Nanobody mutations at the interface with a KaiB domain-containing protein

The target is a KaiB domain-containing protein from Chromatiaceae, with this sequence: MTVVSPRNLKLFVTGDAPRSKRARANLAEALERIGLDPDAVPEIDLSADPVQTLTFGIFATPALLRTSEAGDTEVLYGDLSERRALERFLALG

The starting binder is a nanobody, numbered sequentially along its chain: QLQLVESGGGLVQAGGSMRLSCAASRNIASFIMEWHRQAPGKQRELVAKIDGGKPLYADSVKGRFTISRDNTKNTVYLQMNSLKVEDTAVYYCFALDQVTLVYYWGQGTQVTVSS

Backbone model:
Amino acid sequence: MTVVSPRNLKLFVTGDAPRSKRARANLAEALERIGLDPDAVPEIDLSADPVQTLTFGIFATPALLRTSEAGDTEVLYGDLSERRALERFLALG
Amino acid sequence: QLQLVESGGGLVQAGGSMRLSCAASRNIASFIMEWHRQAPGKQRELVAKIDGGKPLYADSVKGRFTISRDNTKNTVYLQMNSLKVEDTAVYYCFALDQVTLVYYWGQGTQVTVSS
């Protein structure tokens, strides 16, 4: 079984907006179910540093970014409430 | 969908003044509006931000620049006074829709301050 490393994830949020809070909670729950530390995932607050939208190609929050070792990226937008979609996103295959 | 179009840039003498406009394609009352700038060889940086009626400024422009908005015209302004050569940059309008949490950037307008 292959799952993404938390170091290859970034969670993009807008402050403490309700959808951002839900995304944090949903991600934490999903990571715990697969034995990973939720605190290992960096969080980027785009309200504090909107230039990062350009760096990562993120135009809405909440968003969960996955980066491969080769630098390829995938993004899951929304509050991560769709459990199966989030689980698929965290699996490397 | 929001389009942002900056205007008012150009060449200005040091010590002079210039006003930039950012016209939005629809209502911006729920938006946080910002001006950013990018000088040659540097990273894009925040210049001014307005959330509702509350402005915030980068230290380098405080007292010289004023951000304002006119929600009836869907337009945000940046009044730039006492311009310095260091203010030379492409200036970008930025919008955050606080309802949808979608972020928008304009295409930029060049400001060149000559000594």

All the structures and binding effects described here are computed, and none has been measured.

Is the L101G mutant predicted to bind the target more strongly than the starting design, our first reference? No, it appears to bind far more weakly. L101 sits in CDR3, the nanobody's third binding loop, where it rests against target residues T14, A17, R19 and T61 and shares a backbone-to-backbone hydrogen bond with T61. With glycine there, the binder cannot be placed on the target with confidence. Glycine removes the side chain and makes the backbone more flexible, and either could plausibly unsettle the loop. The starting design remains the reference.

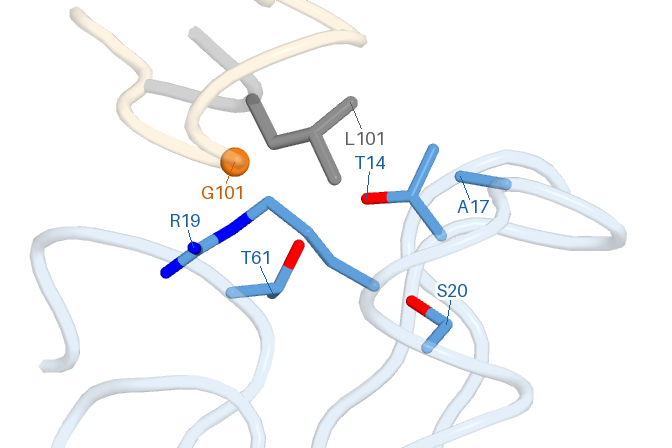
L101G near target residues T14, A17, R19 and T61, with the old side chain in gray, the new residue in orange and the target's residues in blue. These views use one predicted model apiece and draw its polar contacts as dashes; some don't hold up in repeat predictions, and the text doesn't count them.

What do L101K and Y103E together do to the binder's predicted affinity? They lower it sharply. Y103, also in CDR3, lies against target L46, T53 and F59. It hydrogen bonds to target T14 and the backbone of S47, and its own backbone pairs with that of F59. The mutant puts charges in place of both this ring and the leucine, and no reliable complex emerges. The loss cannot be divided between the two mutations, and neither is kept.

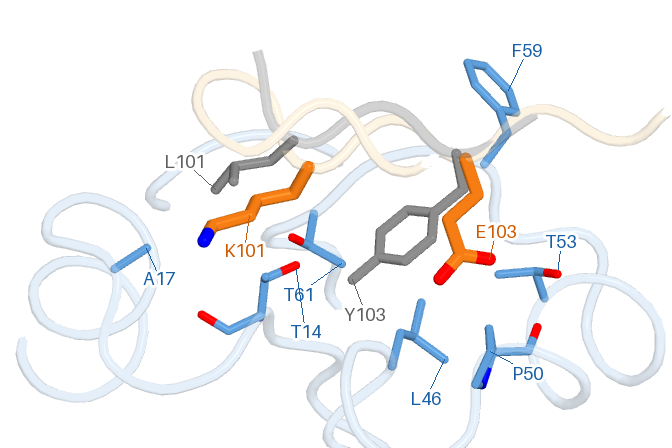
L101K and Y103E laid onto the reference pose, with target T14, A17, L46, T53, F59 and T61.

True or false: E34V would cost the binder some of its predicted binding. False; the modelled binding improves. E34, in CDR1, only grazes target P50, and valine there makes no consistent contact at all. Elsewhere, the binder's framework residue W105 gains contact with target F59 and loses it with V51. The benefit may therefore be indirect, through a small change in how the binder sits, though the contacts do not settle the matter. The E34V mutant becomes the reference.

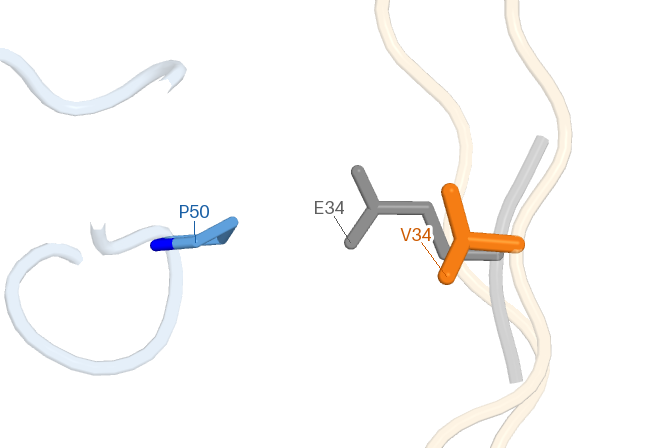
E34V on the binder, shown with target P50.

Does predicted binding go down when L101Q is added to this reference? Yes, it goes down a long way. In the reference, L101 touches target T14, A17 and R19 and keeps its backbone bond with T61. Glutamine exchanges the branched hydrocarbon tip for a polar amide with a longer reach. This mutant has no dependable placement on the target, so there are no new contacts to explain the drop. The reference keeps its leucine.

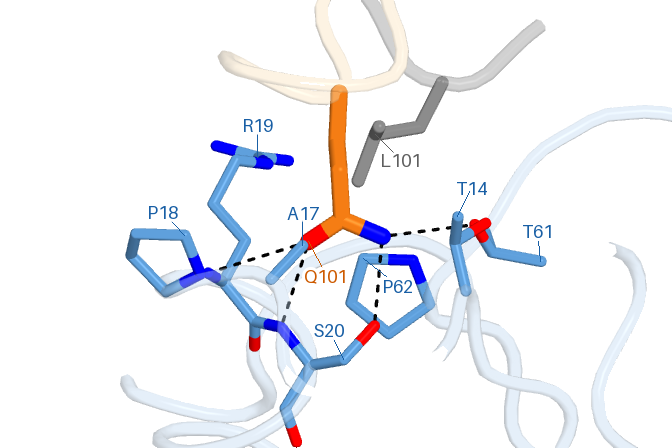
L101Q among target T14, A17, R19, S20 and T61.

Is a mutant carrying L101E and Y103Q predicted to bind more strongly? No, it looks much weaker, and its position on the target is uncertain. Glutamate at 101 might seem a natural partner for the positive charge of target R19, but nothing here supports such a salt bridge. At the same time, glutamine at 103 removes the ring that lay against target L46, S47, T53 and F59. Either mutation could be responsible, and both are dropped.

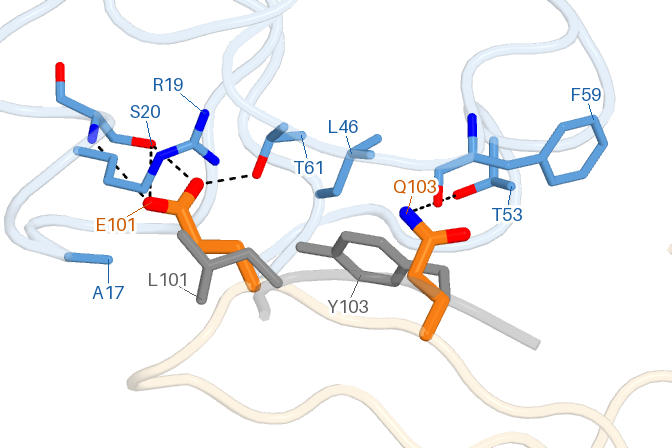
L101E and Y103Q with target A17, R19, L46, T53, F59 and T61.

What does Y103E alone do to the computed affinity? It lowers it greatly, which shows that a mutation at 103 can do heavy damage without any change at 101. Tyrosine offers a broad, flat face to target L46 and F59, along with a hydroxyl for polar neighbours. Glutamate is shorter and charged, and is probably costly to pull out of water beside those hydrophobic residues. No convincing bound arrangement is found, and Y103 stays.

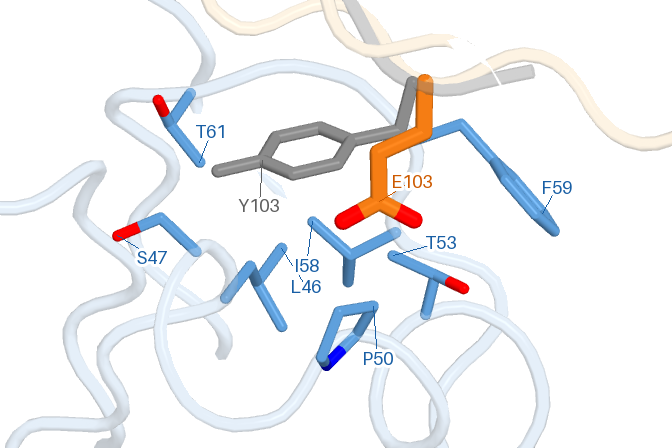
Y103E overlaid on the reference pose, beside target L46, S47, T53 and F59.

True or false: V99D combined with L101Q would weaken the modelled binding. True, and by a wide margin. V99, in CDR3, hydrogen bonds to target R19 through its backbone, something aspartate could do in principle. The double mutant, however, cannot be positioned reliably. L101Q already does comparable harm to this reference alone, so all we learn about V99D is that it fails to make up the loss. The reference is unchanged.

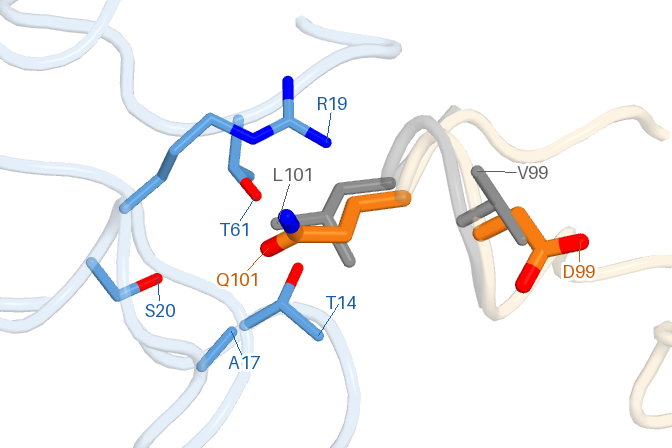
V99D and L101Q laid onto the reference pose, with target T14, A17, R19 and T61.

After the T100I mutation, does the expected binding fall? Yes, it falls steeply. T100 is another CDR3 residue whose backbone hydrogen bonds to target R19. Isoleucine has the same backbone groups, so that contact alone does not explain why the mutant lacks a trustworthy fit. Threonine's small size or its hydroxyl may help the loop hold the shape that presents the backbone to the target. T100 is retained.

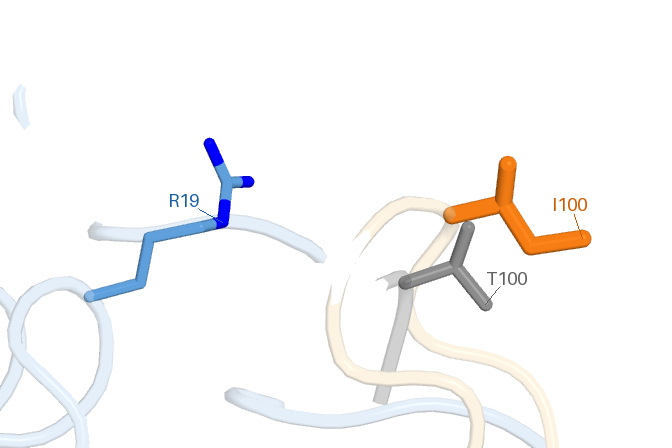
T100I on the binder, next to target R19.

Is V99D by itself predicted to strengthen binding? No, it appears comparable to the reference. D99 makes the same backbone hydrogen bond to target R19 that V99 does, and no salt bridge appears despite the new negative charge. A contact made through the main chain can survive a large change in side-chain chemistry, which is probably what happens here. With no clear gain, the mutation is not carried forward.

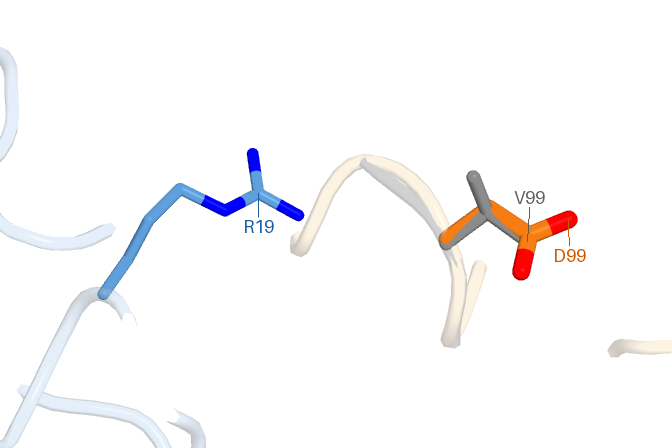
V99D on the binder, next to target R19.

What happens to predicted affinity with V99N and Y103N together? It drops a great deal, and the complex is no longer well defined. Asparagine is far too small to reproduce the tyrosine's spread across target L46, S47, T53 and F59. Since position 99 accepts the similarly shaped aspartate, Y103N is the likelier cause, although this pair does not isolate it. Both mutations are left behind.

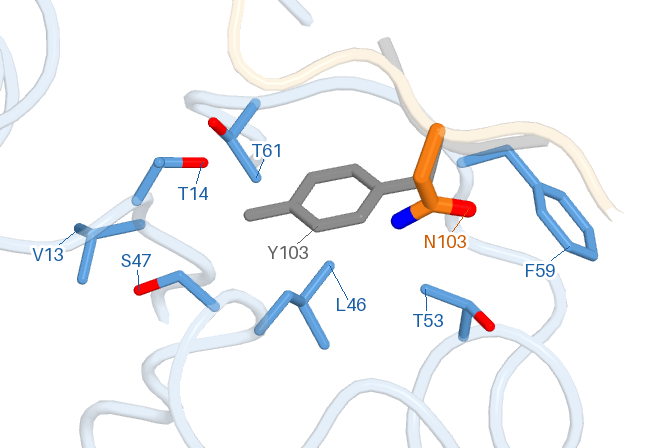
Y103N placed on the reference pose, among target T14, L46, S47, T53 and F59.

True or false: L101W would cost the binder some predicted affinity. True, though the computed loss is less severe than the others so far. Tryptophan still leans on target T14 and A17 and preserves the backbone bond with T61, but it lacks leucine's contact with R19. The site apparently has room for a large ring, which may simply be the wrong shape to engage the arginine as well. The reference stays as it is.

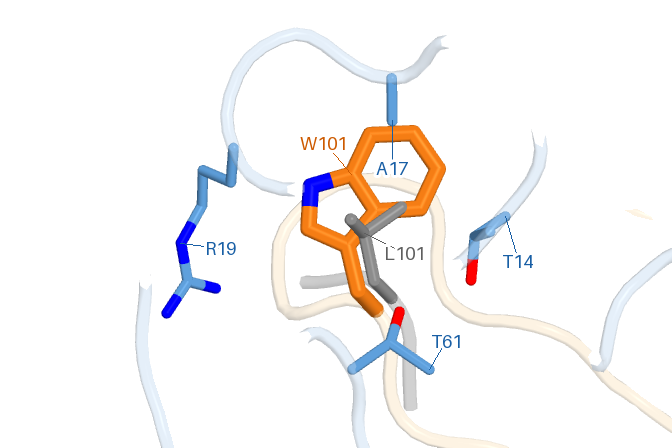
L101W with target T14, A17, R19 and T61.

Does modelled binding decline with F94Y and L101M? Yes, it declines drastically. F94, at the base of CDR3, sits against target P50, a common kind of pairing between an aromatic ring and a proline. Both mutations look mild, since one adds a hydroxyl and the other swaps leucine for an unbranched, more flexible hydrophobic chain. Even so, the mutant finds no clear seat on the target. There is no telling which mutation matters more, and neither is adopted.

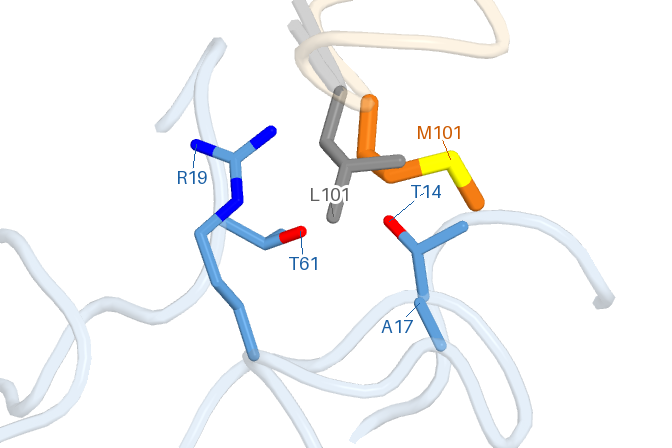
L101M overlaid on the reference pose, with target T14, A17, R19 and T61.

Is the single Y103Q mutant expected to bind more tightly? No, it is predicted to be far weaker, with no secure placement. Glutamine can donate and accept hydrogen bonds, but that does not make it a substitute for tyrosine. It probably cannot reach target T14 and S47 in the same way, and it has no ring to lay against L46 and F59. The tyrosine stays.

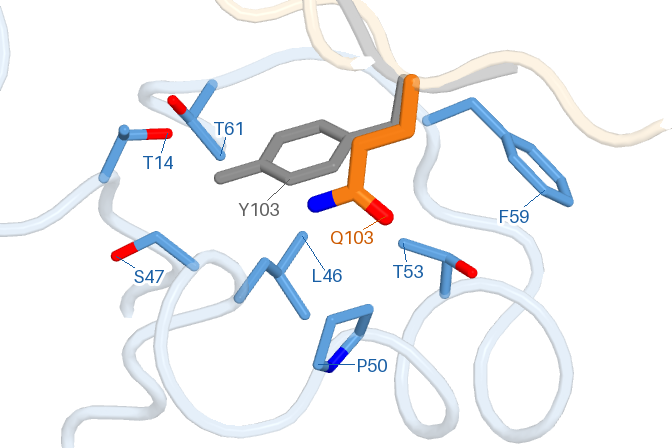
Y103Q laid onto the reference pose, near target T14, L46, S47, T53 and F59.

What does Y103F do to the binder's predicted affinity? It lowers it dramatically. Phenylalanine keeps the ring and lacks only the hydroxyl, yet that is enough to leave the binding geometry unresolved. This suggests that the hydrogen bonds to target T14 and the backbone of S47 are central to what tyrosine does. Taken with the polar replacements, it points to a need for a hydroxyl held in place by a rigid ring. Y103F is set aside.

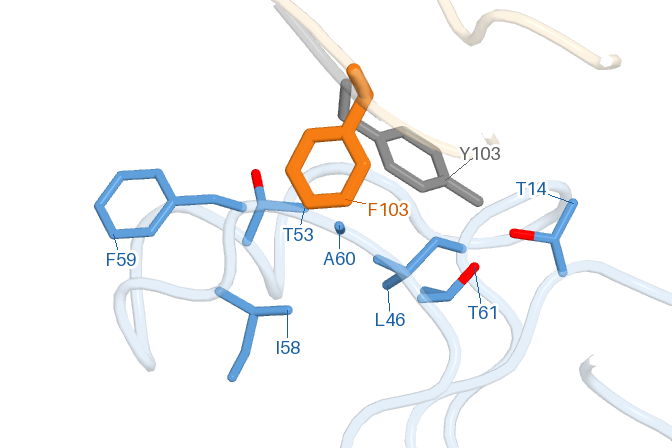
Y103F among target T14, L46, T53, F59 and T61.

True or false: F94W together with T100E would reduce the computed binding. True, and the reduction is large. W94 still meets target P50, and E100 still offers its backbone to target R19, while the binder's W105 loses contact with target F59. The bulkier ring might disturb W105, or glutamate might suit the loop less well than threonine. These modest contact changes do not fully explain the result or single out either mutation. The reference holds.

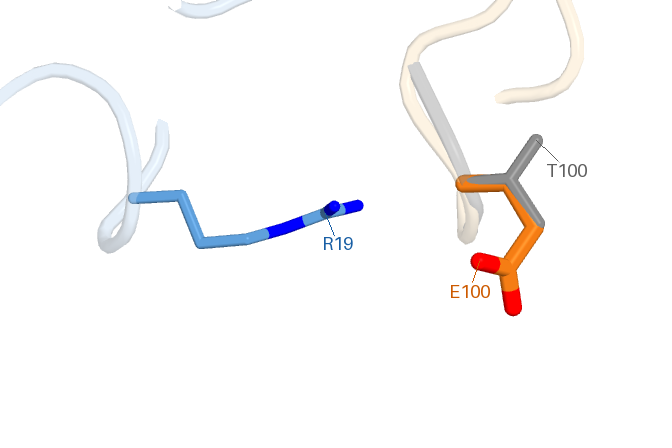
T100E on the binder, shown with target R19.

Does predicted binding drop after L101I? Yes, it drops heavily. Isoleucine has the same atoms as leucine but branches one carbon closer to the backbone, and the mutant yields no credible complex. That branch could hinder the backbone pairing with target T61 or spoil the fit against T14, A17 and R19. Hydrophobic character alone is evidently not enough at 101, and the mutation is discarded.

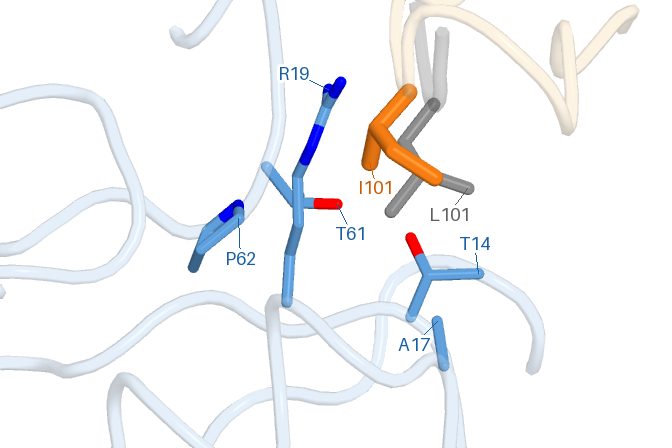
L101I beside target T14, A17, R19, T61 and P62.

Is the mutant with L101N and Y103M predicted to bind more strongly? No, it comes out far weaker, and how it would sit on the target is unclear. Asparagine is polar and short, and may not span the distance from target T14 and A17 to R19. Methionine is hydrophobic but has neither tyrosine's ring nor its hydroxyl. Their separate effects are unknown, and neither joins the reference.

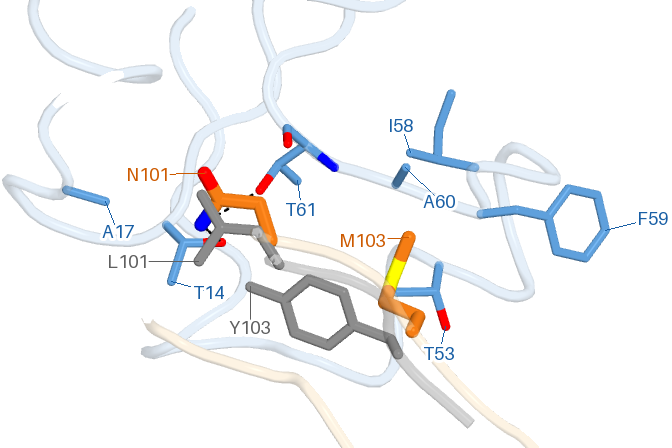
L101N and Y103M with target T14, A17, T53, F59 and T61.

What do V34E and L101Q together do to predicted affinity? They raise it greatly, and this mutant becomes the reference. Q101 keeps the packing against target T14 and A17 and the backbone bond with T61, and it hydrogen bonds to R19 where leucine only pressed against it. Glutamine seems to suit this spot because its hydrocarbon stem can pack while its amide oxygen can accept a bond from arginine. The restored E34 again just brushes target P50.

Because V34E undoes the earlier mutation, this design differs from the start only by L101Q, and it is predicted to bind far better than the start too. The same glutamine is thus strongly favored alongside E34 and strongly disfavored alongside V34. The slight contact made by E34 does not explain that dependence.

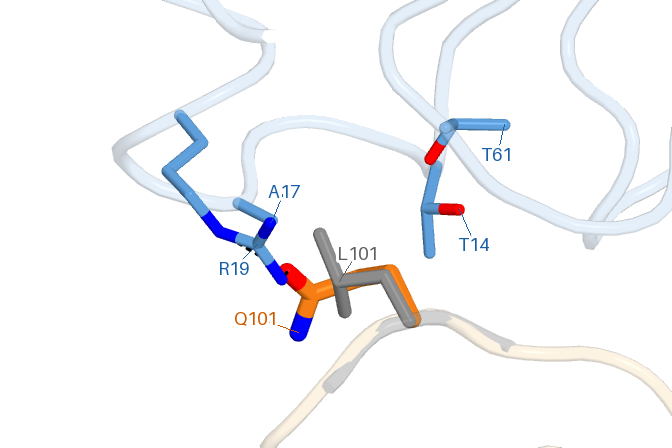
L101Q with target T14, A17, R19 and T61.

True or false: Y103E would cost this new reference some of its predicted binding. True; the modelled loss is again very large. Y103 has the same partners as before, including target T14, L46, S47, T53 and F59, and glutamate once more leaves the binder without a reliable fit. Having E34 and Q101 apparently does nothing to make the tyrosine dispensable, so it is kept.

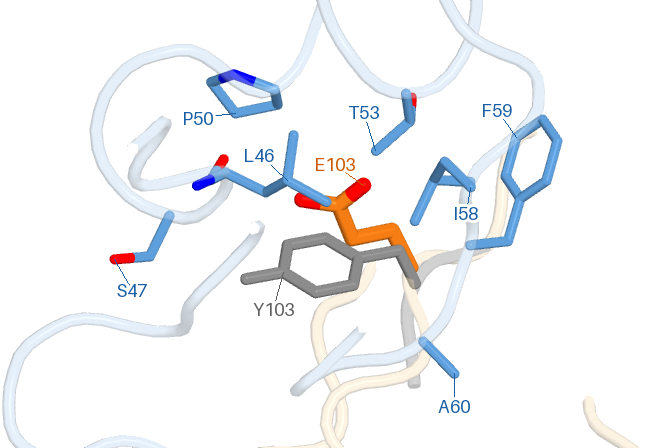
Y103E overlaid on the reference pose, with target L46, S47, T53 and F59.

The best design in the series is the starting nanobody with L101Q alone: QLQLVESGGGLVQAGGSMRLSCAASRNIASFIMEWHRQAPGKQRELVAKIDGGKPLYADSVKGRFTISRDNTKNTVYLQMNSLKVEDTAVYYCFALDQVTQVYYWGQGTQVTVSS

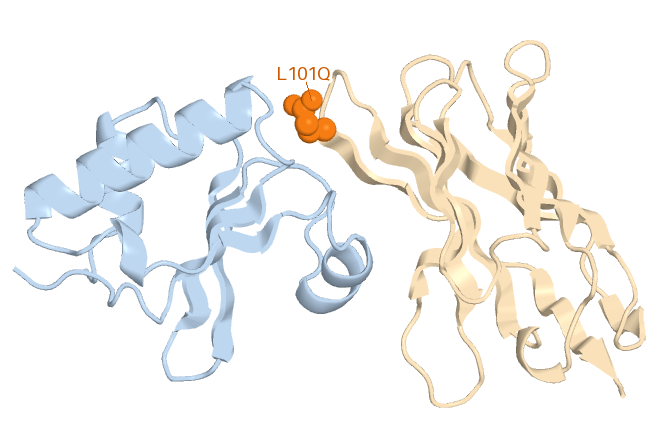
The whole final complex, with the target in pale blue, the binder in pale orange and the side chain changed by L101Q as orange spheres.

Against this target, the predictions favor a CDR3 that pairs its backbone with the target loop at F59 and T61, using binder positions 103 and 101. Position 103 calls for tyrosine, with its ring against target L46, T53 and F59 and its hydrogen bonds to T14 and S47. Every mutant that replaces it fares far worse, even with phenylalanine. Position 101 does best with glutamine, which hydrogen bonds to target R19, provided the binder also has E34. With V34, leucine is the best residue tried, ahead of tryptophan and well ahead of isoleucine and glutamine.

Around that core, the favored design covers the target's helical P50, V51, T53 and L54 with F94 and the framework residues H36, R44 and W105, the last of which also hydrogen bonds to target T53. Of those four, only F94 is varied, and never alone, so keeping them is a cautious choice. Threonine is preferred at binder position 100, whose backbone meets target R19, while position 99 accepts either valine or aspartate. The predictions argue against glycine at 101, isoleucine at 100 or 101, giving up Y103, and choosing the residue at 101 without regard to the one at 34.